Engineer: How does a small protein grip a mostly helical surface where greasy methionine, leucine and aromatic side chains lie among charged ones? That is the problem posed by this hemerythrin-like domain-containing protein from a Gammaproteobacteria bacterium.

The target sequence is MSDFFVVDPAQVPSIAVASMDATHHEEIEVVNEIGRLIKAGQAGKLDREALQAKLDEWIEHTRRHFAHENRLMEEANFAAYGVHSHEHTMVLARLELACKAWQTTGDLDALADYVLVHWPEWFRGHVASMDTMTALYLSRQGVE

The starting 64-residue minibinder is QESYSREELRQLHRFFLDFVRDADPEEAEELKRAFLLFAGRYGDDDEAERFFRRFFDEFRDLFQ

This is the structural model for those sequences.
């Protein structure tokens, strides 16, 4: 049974910029695999090396994801760039702290709380709010 | 929970005013919905609540 989702890809709303949509779907593929590894670990079948490798991939993807969106906003002179980029900075710091705490303590339940509860709550809200507003502006500027 | 400066919220307001000026009805509704969702994500922190309360008071006509 491999149908567990942290974020169901069928329920991610499309936004007005296709490159942002594509990046979102790539990221949830990574996060959904992490969620499956965590669930297996909670059931006594922790693959620590696979989990660590996927967390590293997630951090790197998130850095690229936010840098791409920040660059699009800057190039288009998006008036709320500061608000959106500030949120990116805060979320990346939280992600990095959660992964560091896992590496230091091995506390799988704490990692699960972040990955299965807090991050997807943020992601769904962010896509439906800040990313939607940003994509409306960028699309008007011809960004794809 | 996110915390934003008054300058950051003014930036968001400027985007709203500039965008809504030329938006068709569908764009305007999508923007309003997305903004209300954004504001609602930060409503249970006392400092964030004060910022958003002042923001909505200043821009009440946009969100009626």
């Amino acid at each position: 049974m491999s149908d567990f989702f942290v974020v169901d890809p069928a329920q991610v709303p499309s936004i007005a910029v296709a490159s942002m949509d594509a990046t979102h779907h790539e990221e949830i593929e990574v996060v959904n695999e992490i969620g499956r590894l965590i669930k297996a670990g909670q059931a006594g079948k922790l693959d620590r090396e696979a989990l660590q490798a996927k967390l590293d991939e997630w951090i790197e993807h998130t850095r690229r994801h936010f840098a791409h969106e920040n660059r699009l906003m800057e190039e288009a002179n998006f008036a709320a760039y500061g608000v959106h980029s500030h949120e990116h900075t805060m979320v990346l710091a939280r992600l990095e702290l959660a992964c560091k705490a896992w590496q230091t303590t091995g506390d799988l339940d704490a990692l699960a709380d972040y990955v299965l509860v807090h991050w997807p709550e943020w992601f769904r809200g962010h896509v439906a709010s800040m990313d939607t507003m940003t994509a409306l502006y960028l699309s008007r500027q011809g960004v794809e | 929970q996110e915390s934003y400066s008054r300058e950051e919220l003014r930036q968001l307001h400027r985007f709203f005013l500039d965008f809504v000026r030329d938006a068709d009805p569908e764009e305007a509704e999508e923007l309003k919905r997305a903004f209300l969702l954004f504001a609602g994500r930060y409503g249970d922190d006392d400092e964030a609540e004060r910022f958003f309360r002042r923001f909505f008071d200043e821009f009440r006509d946009l969100f009626q």

Analyst: The binder lays two helices across the site, covering target Met133 and its neighbours, with salt bridges to target Glu87, Arg94 and Arg140. All structures and binding changes here come from a model's predictions, and none is measured.

Engineer: Binder Gln1 has no steady contact, Gln11 hydrogen-bonds to the target's Gly82 backbone, Leu37 rests on Ala128, and Arg41 pairs with Glu87. Does Gln1Glu/Gln11Met/Leu37Trp/Arg41Gln hurt binding?

Analyst: No, predicted binding is essentially unchanged, so the start remains the incumbent. Met11 meets target Ala79 and Trp37 adds Ser129, while Gln41 loses the salt bridge. Added packing may offset lost polar bonds.

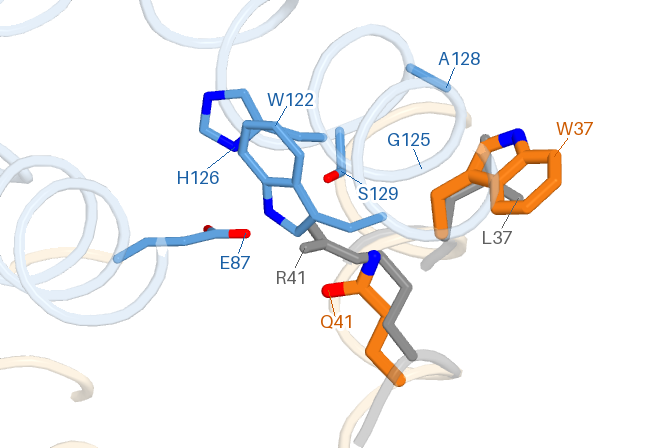
Arg41Gln and Leu37Trp near target Glu87, Ala128 and Ser129, with old side chains gray, new ones orange and target residues blue. The close-ups each come from a single predicted structure, whose polar contacts are dashed; the text follows the consensus of the predictions, so the two can differ.

Engineer: Binder Glu8 lies against target Val83 and His86, hydrogen-bonding to the latter. Is Glu8His worth pursuing?

Analyst: Yes, it is predicted to bind better and becomes the incumbent. His8 keeps both neighbours without the hydrogen bond. A largely neutral ring may suit this partly nonpolar patch better than a carboxylate.

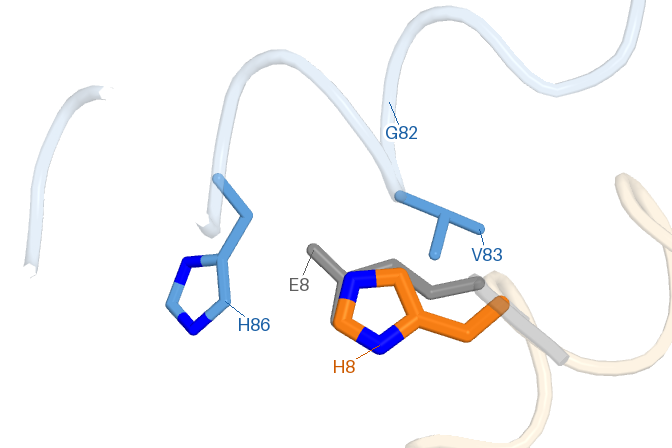
Glu8His beside target Val83 and His86.

Engineer: Besides that His8 packing, binder Arg14 touches target Ala79, Phe16 grazes Met133, and Tyr42 hydrogen-bonds to Glu87. How does His8Gln/Arg14Glu/Phe16Glu/Tyr42Phe alter the interaction?

Analyst: The modelled interaction is diminished. Gln8 trades target His86 for Gly82, Glu14 and Phe42 make no steady contact, and binder Gln11 loses its backbone bonds. Any of these losses could contribute.

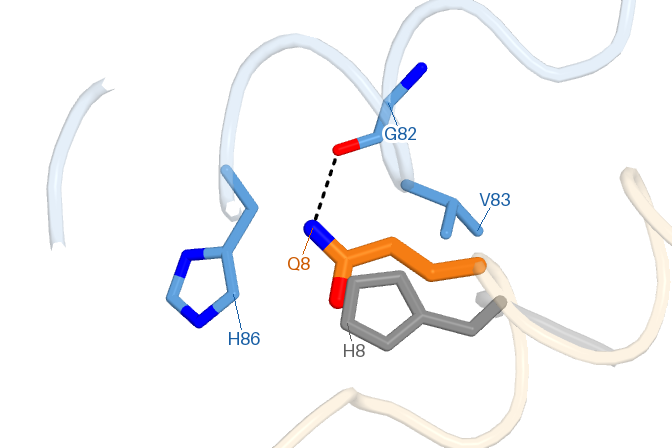
His8Gln near target Gly82, Val83 and His86.

Engineer: Binder Leu37 sits on target Ala128. Does Leu37Glu hurt binding?

Analyst: No, computed binding stays about level. Glu37 touches target Ala128 and Ser129. Tolerance of a charge suggests a partly exposed position.

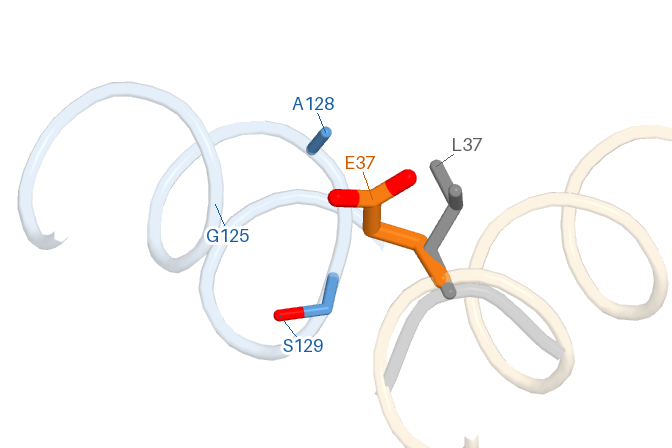
Leu37Glu beside target Ala128 and Ser129.

Engineer: Binder Phe19 contacts target Leu136, Tyr137 and Arg140; Glu30 meets Thr132 and Leu136; Phe38 covers Val83, Met130 and Met133; Tyr42 bonds to Glu87. Is Phe19Lys/Glu30Phe/Phe38Leu/Tyr42Leu worth pursuing?

Analyst: No, predicted binding is far worse, and the model cannot place the binder reliably. Lysine near target Arg140 might be repelled, but the mutations cannot be judged separately.

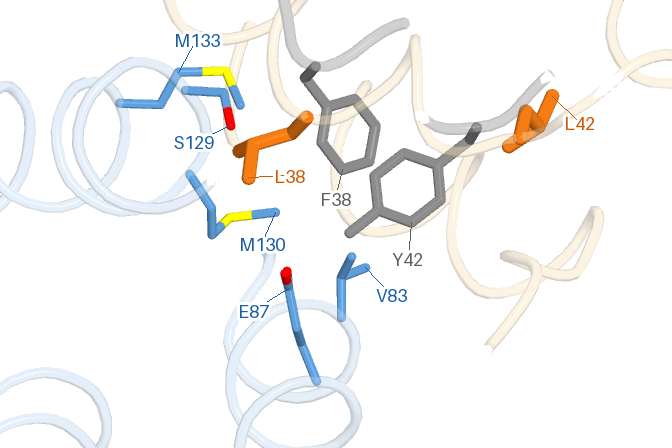
Phe38Leu and Tyr42Leu overlaid on the incumbent's pose, near target Val83, Glu87, Met130 and Met133.

Engineer: Binder Ala34 nestles against target Ser129 and Thr132. What does Ala34Phe do to the interaction?

Analyst: The predicted interaction is greatly diminished, with no dependable arrangement of the complex. The helices probably approach too closely here to admit a ring.

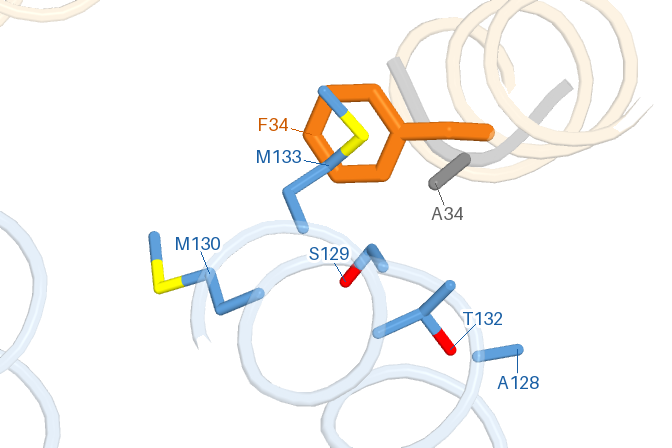
Ala34Phe near target Ser129, Thr132 and Met133.

Engineer: Binder Glu2 forms a salt bridge with target Arg94. Does Glu2Met hurt binding?

Analyst: No, the prediction hardly moves. Met2 lies against target Glu87 and Met90 instead. The bridge, made from a loop, seems dispensable or replaceable by packing.

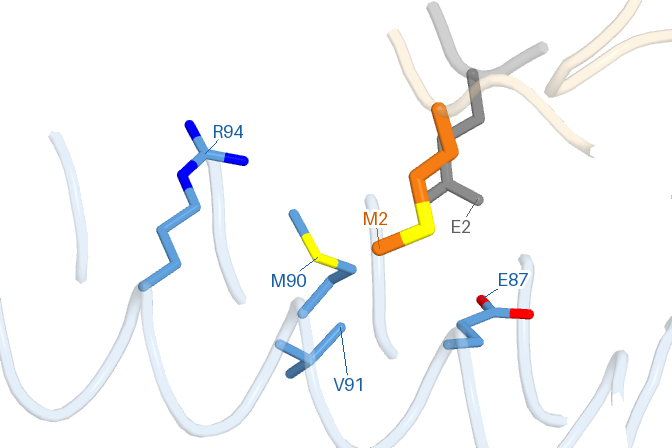
Glu2Met near target Glu87, Met90 and Arg94.

Engineer: Binder Gln11 bonds to the target backbone at Gly82 and Val83, and Leu31 touches Met133. Is Gln11Thr/Leu31Trp worth pursuing?

Analyst: No, it is expected to bind far worse. Thr11 only brushes target Ala79 and Ala80, while Trp31 contacts Met133 and Leu136. Binder Phe15 loses Met133, and Glu27 loses its bridge to Arg140. Threonine's short reach, tryptophan's bulk or both may be responsible.

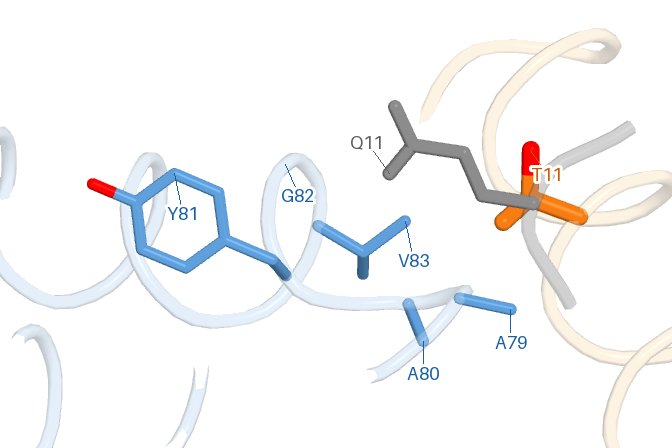
Gln11Thr beside the target stretch from Ala79 to Val83.

Engineer: Binder Leu37 touches target Ala128, and Phe38 covers Val83, Met130 and Met133. How does Leu37Val/Phe38Leu alter the interaction?

Analyst: The modelled interaction is enhanced, and this candidate becomes the incumbent. Val37 meets target Gly125, Ala128 and Ser129, and Leu38 meets Ser129, Met130 and Met133, although binder Tyr42 loses its bond to Glu87. The smaller pair may let the helix seat more snugly. Leu38 evidently can be accommodated, despite its earlier appearance in a weaker candidate.

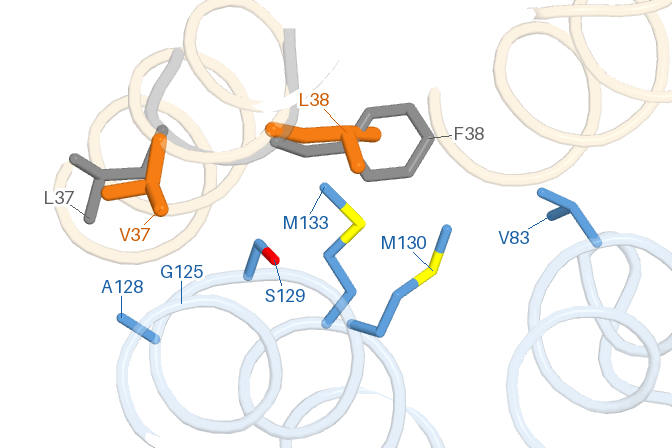
Leu37Val and Phe38Leu near target Gly125, Ala128, Ser129, Met130 and Met133.

Engineer: Binder Asp22 only grazes target Arg140. Does Asp22Gly hurt binding?

Analyst: No, predicted binding is essentially unchanged. Gly22 is similarly marginal, so the carboxylate probably contributes little.

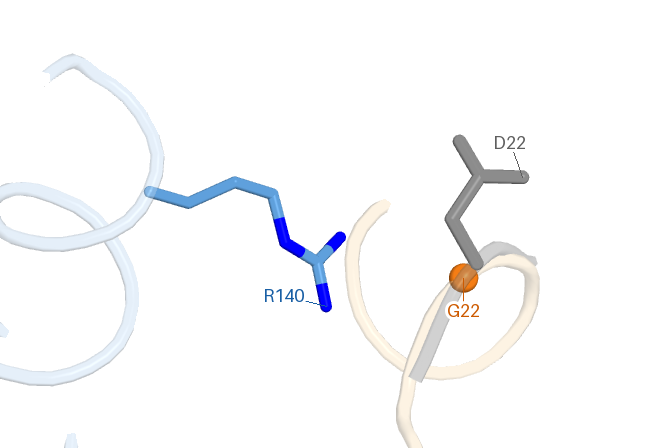
Asp22Gly near target Arg140.

Engineer: Binder Arg6 has no steady target contact. With Asp22 still grazing Arg140, is Arg6Pro/Asp22Gly worth pursuing?

Analyst: Not for binding, which is predicted to stay about the same. Pro6 also stays off the target, and proline is often tolerated near the start of a helix.

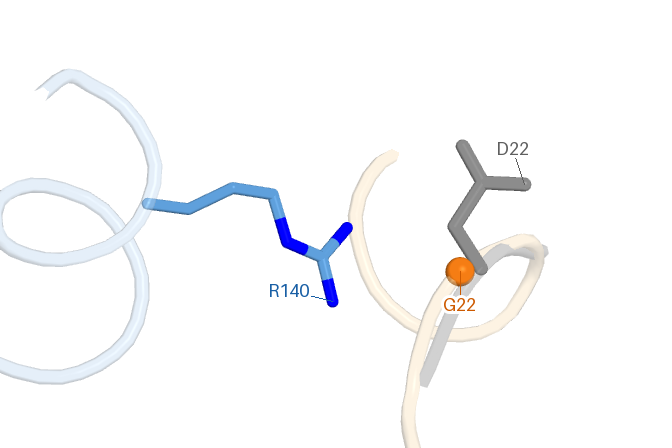
Asp22Gly, from the Arg6Pro/Asp22Gly candidate, near target Arg140.

Engineer: Binder Glu30 lies on target Thr132 and Leu136. How does Glu30Arg alter the interaction?

Analyst: It leaves the computed strength about the same, so the incumbent stands. Arg30 keeps target Leu136 and hydrogen-bonds to the Ser14 backbone, but contacts lost elsewhere may cancel that gain.

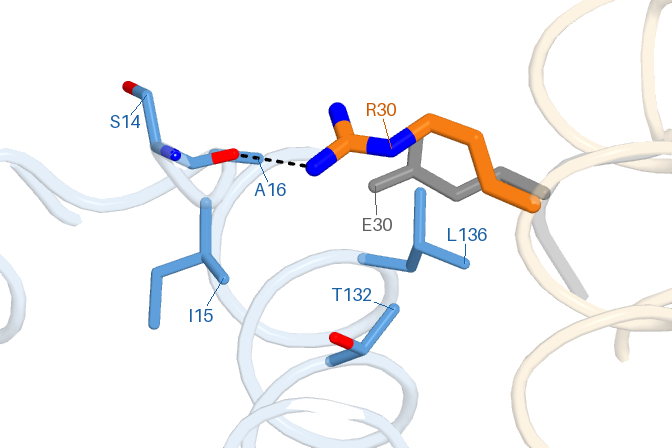
Glu30Arg near target Ser14, Thr132 and Leu136.

Engineer: Binder His8 rests on target Val83 and His86, and Phe15 sits among Phe78, Met133 and Tyr137. Does His8Trp/Phe15Val hurt binding?

Analyst: Yes, the model predicts weaker binding. Trp8 keeps the same neighbours, while Val15 gains target Ala80 but loses Tyr137. Valine may underfill this hydrophobic pocket, though tryptophan could share the blame.

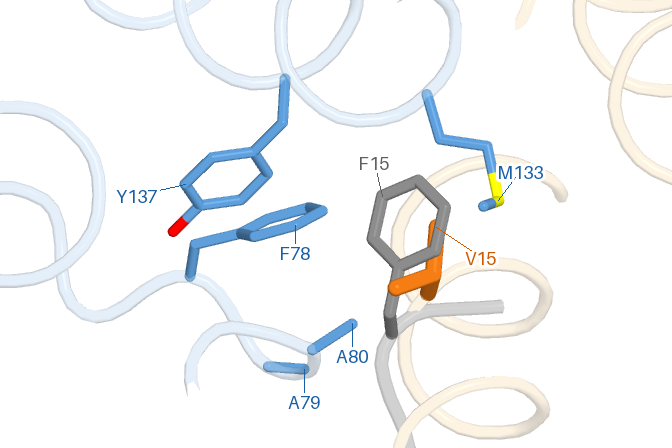
Phe15Val near target Phe78, Ala80, Met133 and Tyr137.

Engineer: Binder Phe19 contacts target Leu136, Tyr137 and Arg140; Glu30 meets Thr132 and Leu136; Phe35 touches Met133; Tyr42 now just brushes Val83. Is Phe19Trp/Glu30Val/Phe35Ile/Tyr42Asn worth pursuing?

Analyst: No, it is predicted to bind worse. Trp19 and Asn42 have no steady contact, and Val30 and Ile35 barely reach the target. The loss of packing across several positions probably explains it.

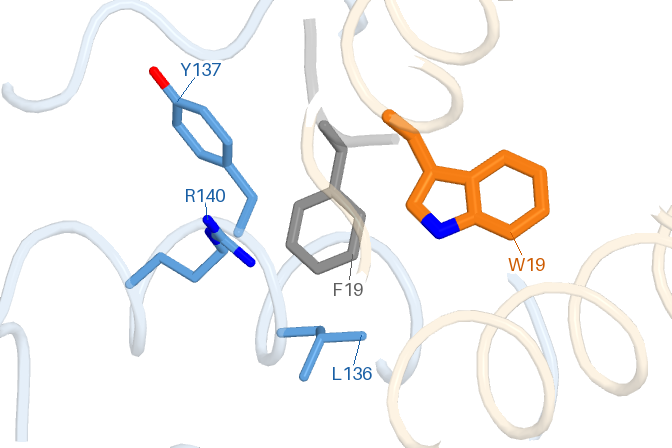
Phe19Trp near target Leu136, Tyr137 and Arg140.

Engineer: Binder Phe15 fills its pocket, Asp22 grazes target Arg140, Leu31 touches Leu136, and Leu38 meets Ser129, Met130 and Met133. What does Phe15Gly/Asp22Asn/Leu31Ile/Leu38Lys do to the interaction?

Analyst: The predicted interaction is greatly diminished, and no trustworthy placement emerges. Emptying the pocket and putting a charge against methionines are both plausible causes.

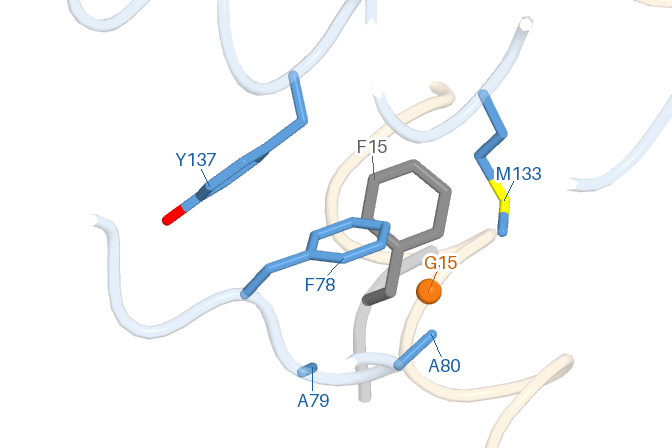
Phe15Gly near target Phe78, Met133 and Tyr137.

Engineer: Binder Phe35 touches target Met133, while Arg41 pairs with Glu87, rests on Gly125 and bonds to Ser129. Does Phe35Asp/Arg41Lys hurt binding?

Analyst: Yes, severely in the prediction, which leaves the binder's position uncertain. An earlier candidate tolerates glutamine at 41, so I suspect Asp35, a charge in a greasy spot, though it is not isolated.

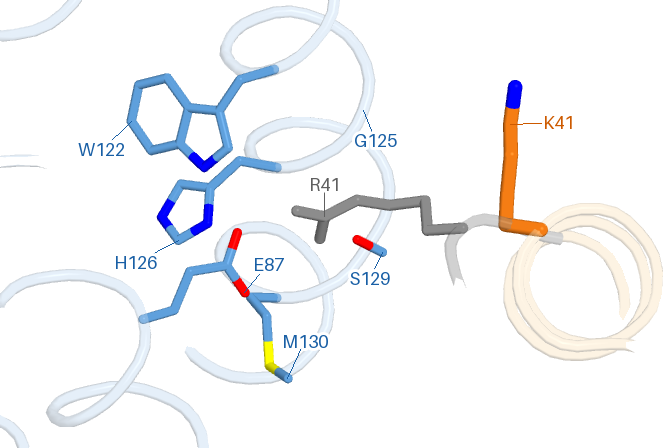
Arg41Lys overlaid on the incumbent's pose, near target Glu87, Gly125 and Ser129.

Engineer: Binder Phe15 contacts target Phe78, Met133 and Tyr137, and Asp22 skims Arg140. Is Phe15Ala/Asp22Tyr worth pursuing?

Analyst: No, modelled binding is worse. Ala15 retains only target Phe78, and Tyr22 remains marginal. Since position 22 tolerates glycine, the missing ring at 15 is the likelier cause.

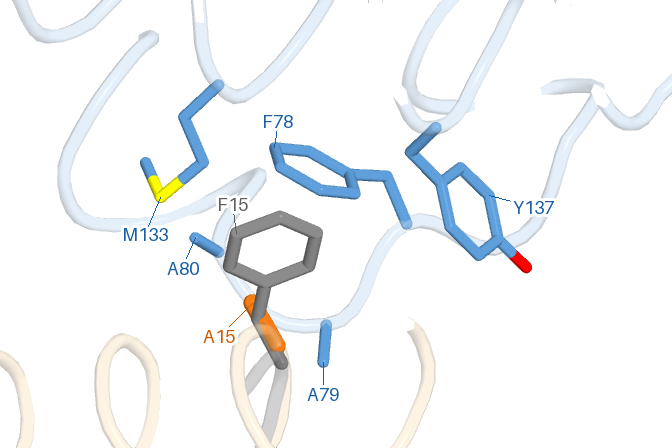
Phe15Ala near target Phe78, Met133 and Tyr137.

Engineer: Binder Phe19 lies on target Leu136, Tyr137 and Arg140, with a backbone bond to the arginine. How does Phe19Gln alter the interaction?

Analyst: The computed interaction is diminished. Gln19 touches target Tyr137 and hydrogen-bonds to Arg140, but loses Leu136. A polar bond apparently cannot replace the phenyl ring's packing.

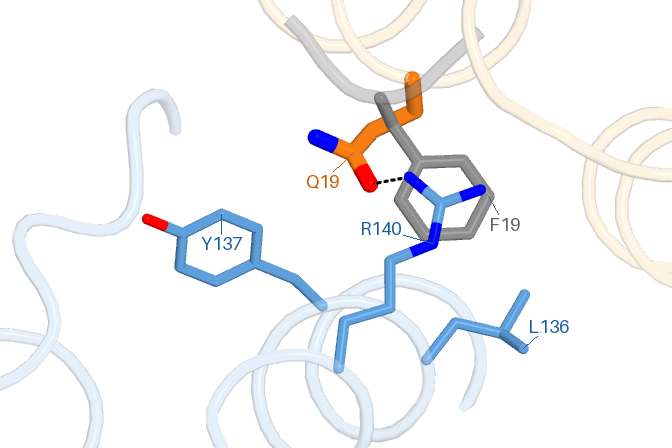
Phe19Gln near target Leu136, Tyr137 and Arg140.

Engineer: Binder Gln11 bonds to the target backbone at Gly82 and Val83, Glu30 meets Thr132 and Leu136, Gly40 has no steady contact, and Tyr42 brushes Val83. Does Gln11Glu/Glu30Arg/Gly40Ala/Tyr42Phe hurt binding?

Analyst: No, it is predicted to help, and this becomes the incumbent. Glu11 keeps the backbone bonds and adds target Ala80, Arg30 bonds to the Ser14 backbone, and Phe42 meets Met130. A carboxylate suits backbone NH groups, and Ala40, though off the target, may steady its helix. No single mutation earns the credit: Glu30Arg alone is neutral, and Tyr42Phe also occurs in a weaker candidate.

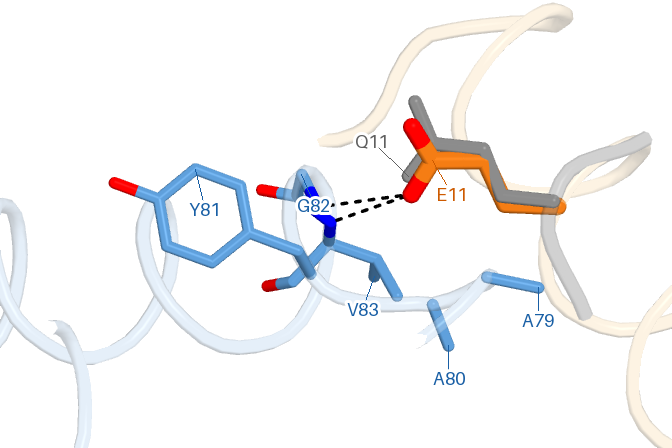
Gln11Glu beside target Ala80, Gly82 and Val83.

Engineer: Which design is best overall?

Analyst: That one, carrying Glu8His/Gln11Glu/Glu30Arg/Leu37Val/Phe38Leu/Gly40Ala/Tyr42Phe. It is predicted to bind far better than the start, with a confidently modelled interface.

Its sequence is QESYSREHLRELHRFFLDFVRDADPEEAERLKRAFLVLAARFGDDDEAERFFRRFFDEFRDLFQ

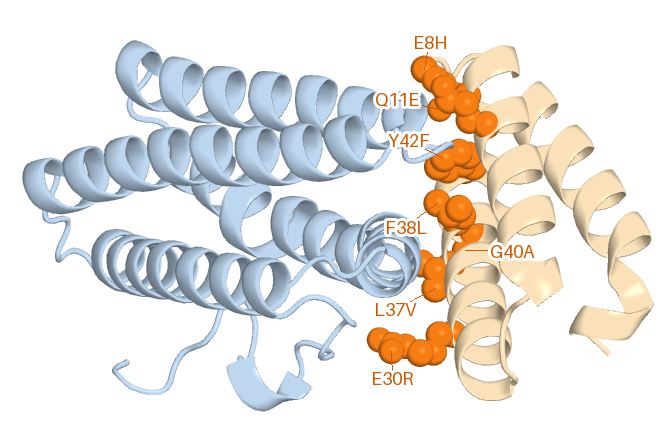
The final complex, with the target pale blue, the binder pale orange and side chains that differ from the start as orange spheres.

Engineer: What does this target want from a binder?

Analyst: The predictions favor a hydrophobic centre: binder Phe15 among target Phe78, Met133 and Tyr137, Phe19 over Leu136 and Tyr137, and Phe35 on Met133. Along the target helix from Gly125 to Thr132, they favor a small residue at binder position 34 and, as a pair, Val37 and Leu38.

Around that centre, they favor binder His8 against target Val83 and His86. The best design also has Glu11 reaching the target's Gly82 and Val83 backbone, Phe42 on Met130, and salt bridges from Glu27 to target Arg140 and Arg41 to target Glu87, though their separate worth is unresolved. Binder positions 2, 6 and 22 look permissive.

The predictions argue against bulk at binder position 34 and glutamine at 19. Less certainly, because the mutations come in groups, they argue against shrinking Phe15, putting tryptophan at 19 or 31, or placing a charge at 19, 35 or 38.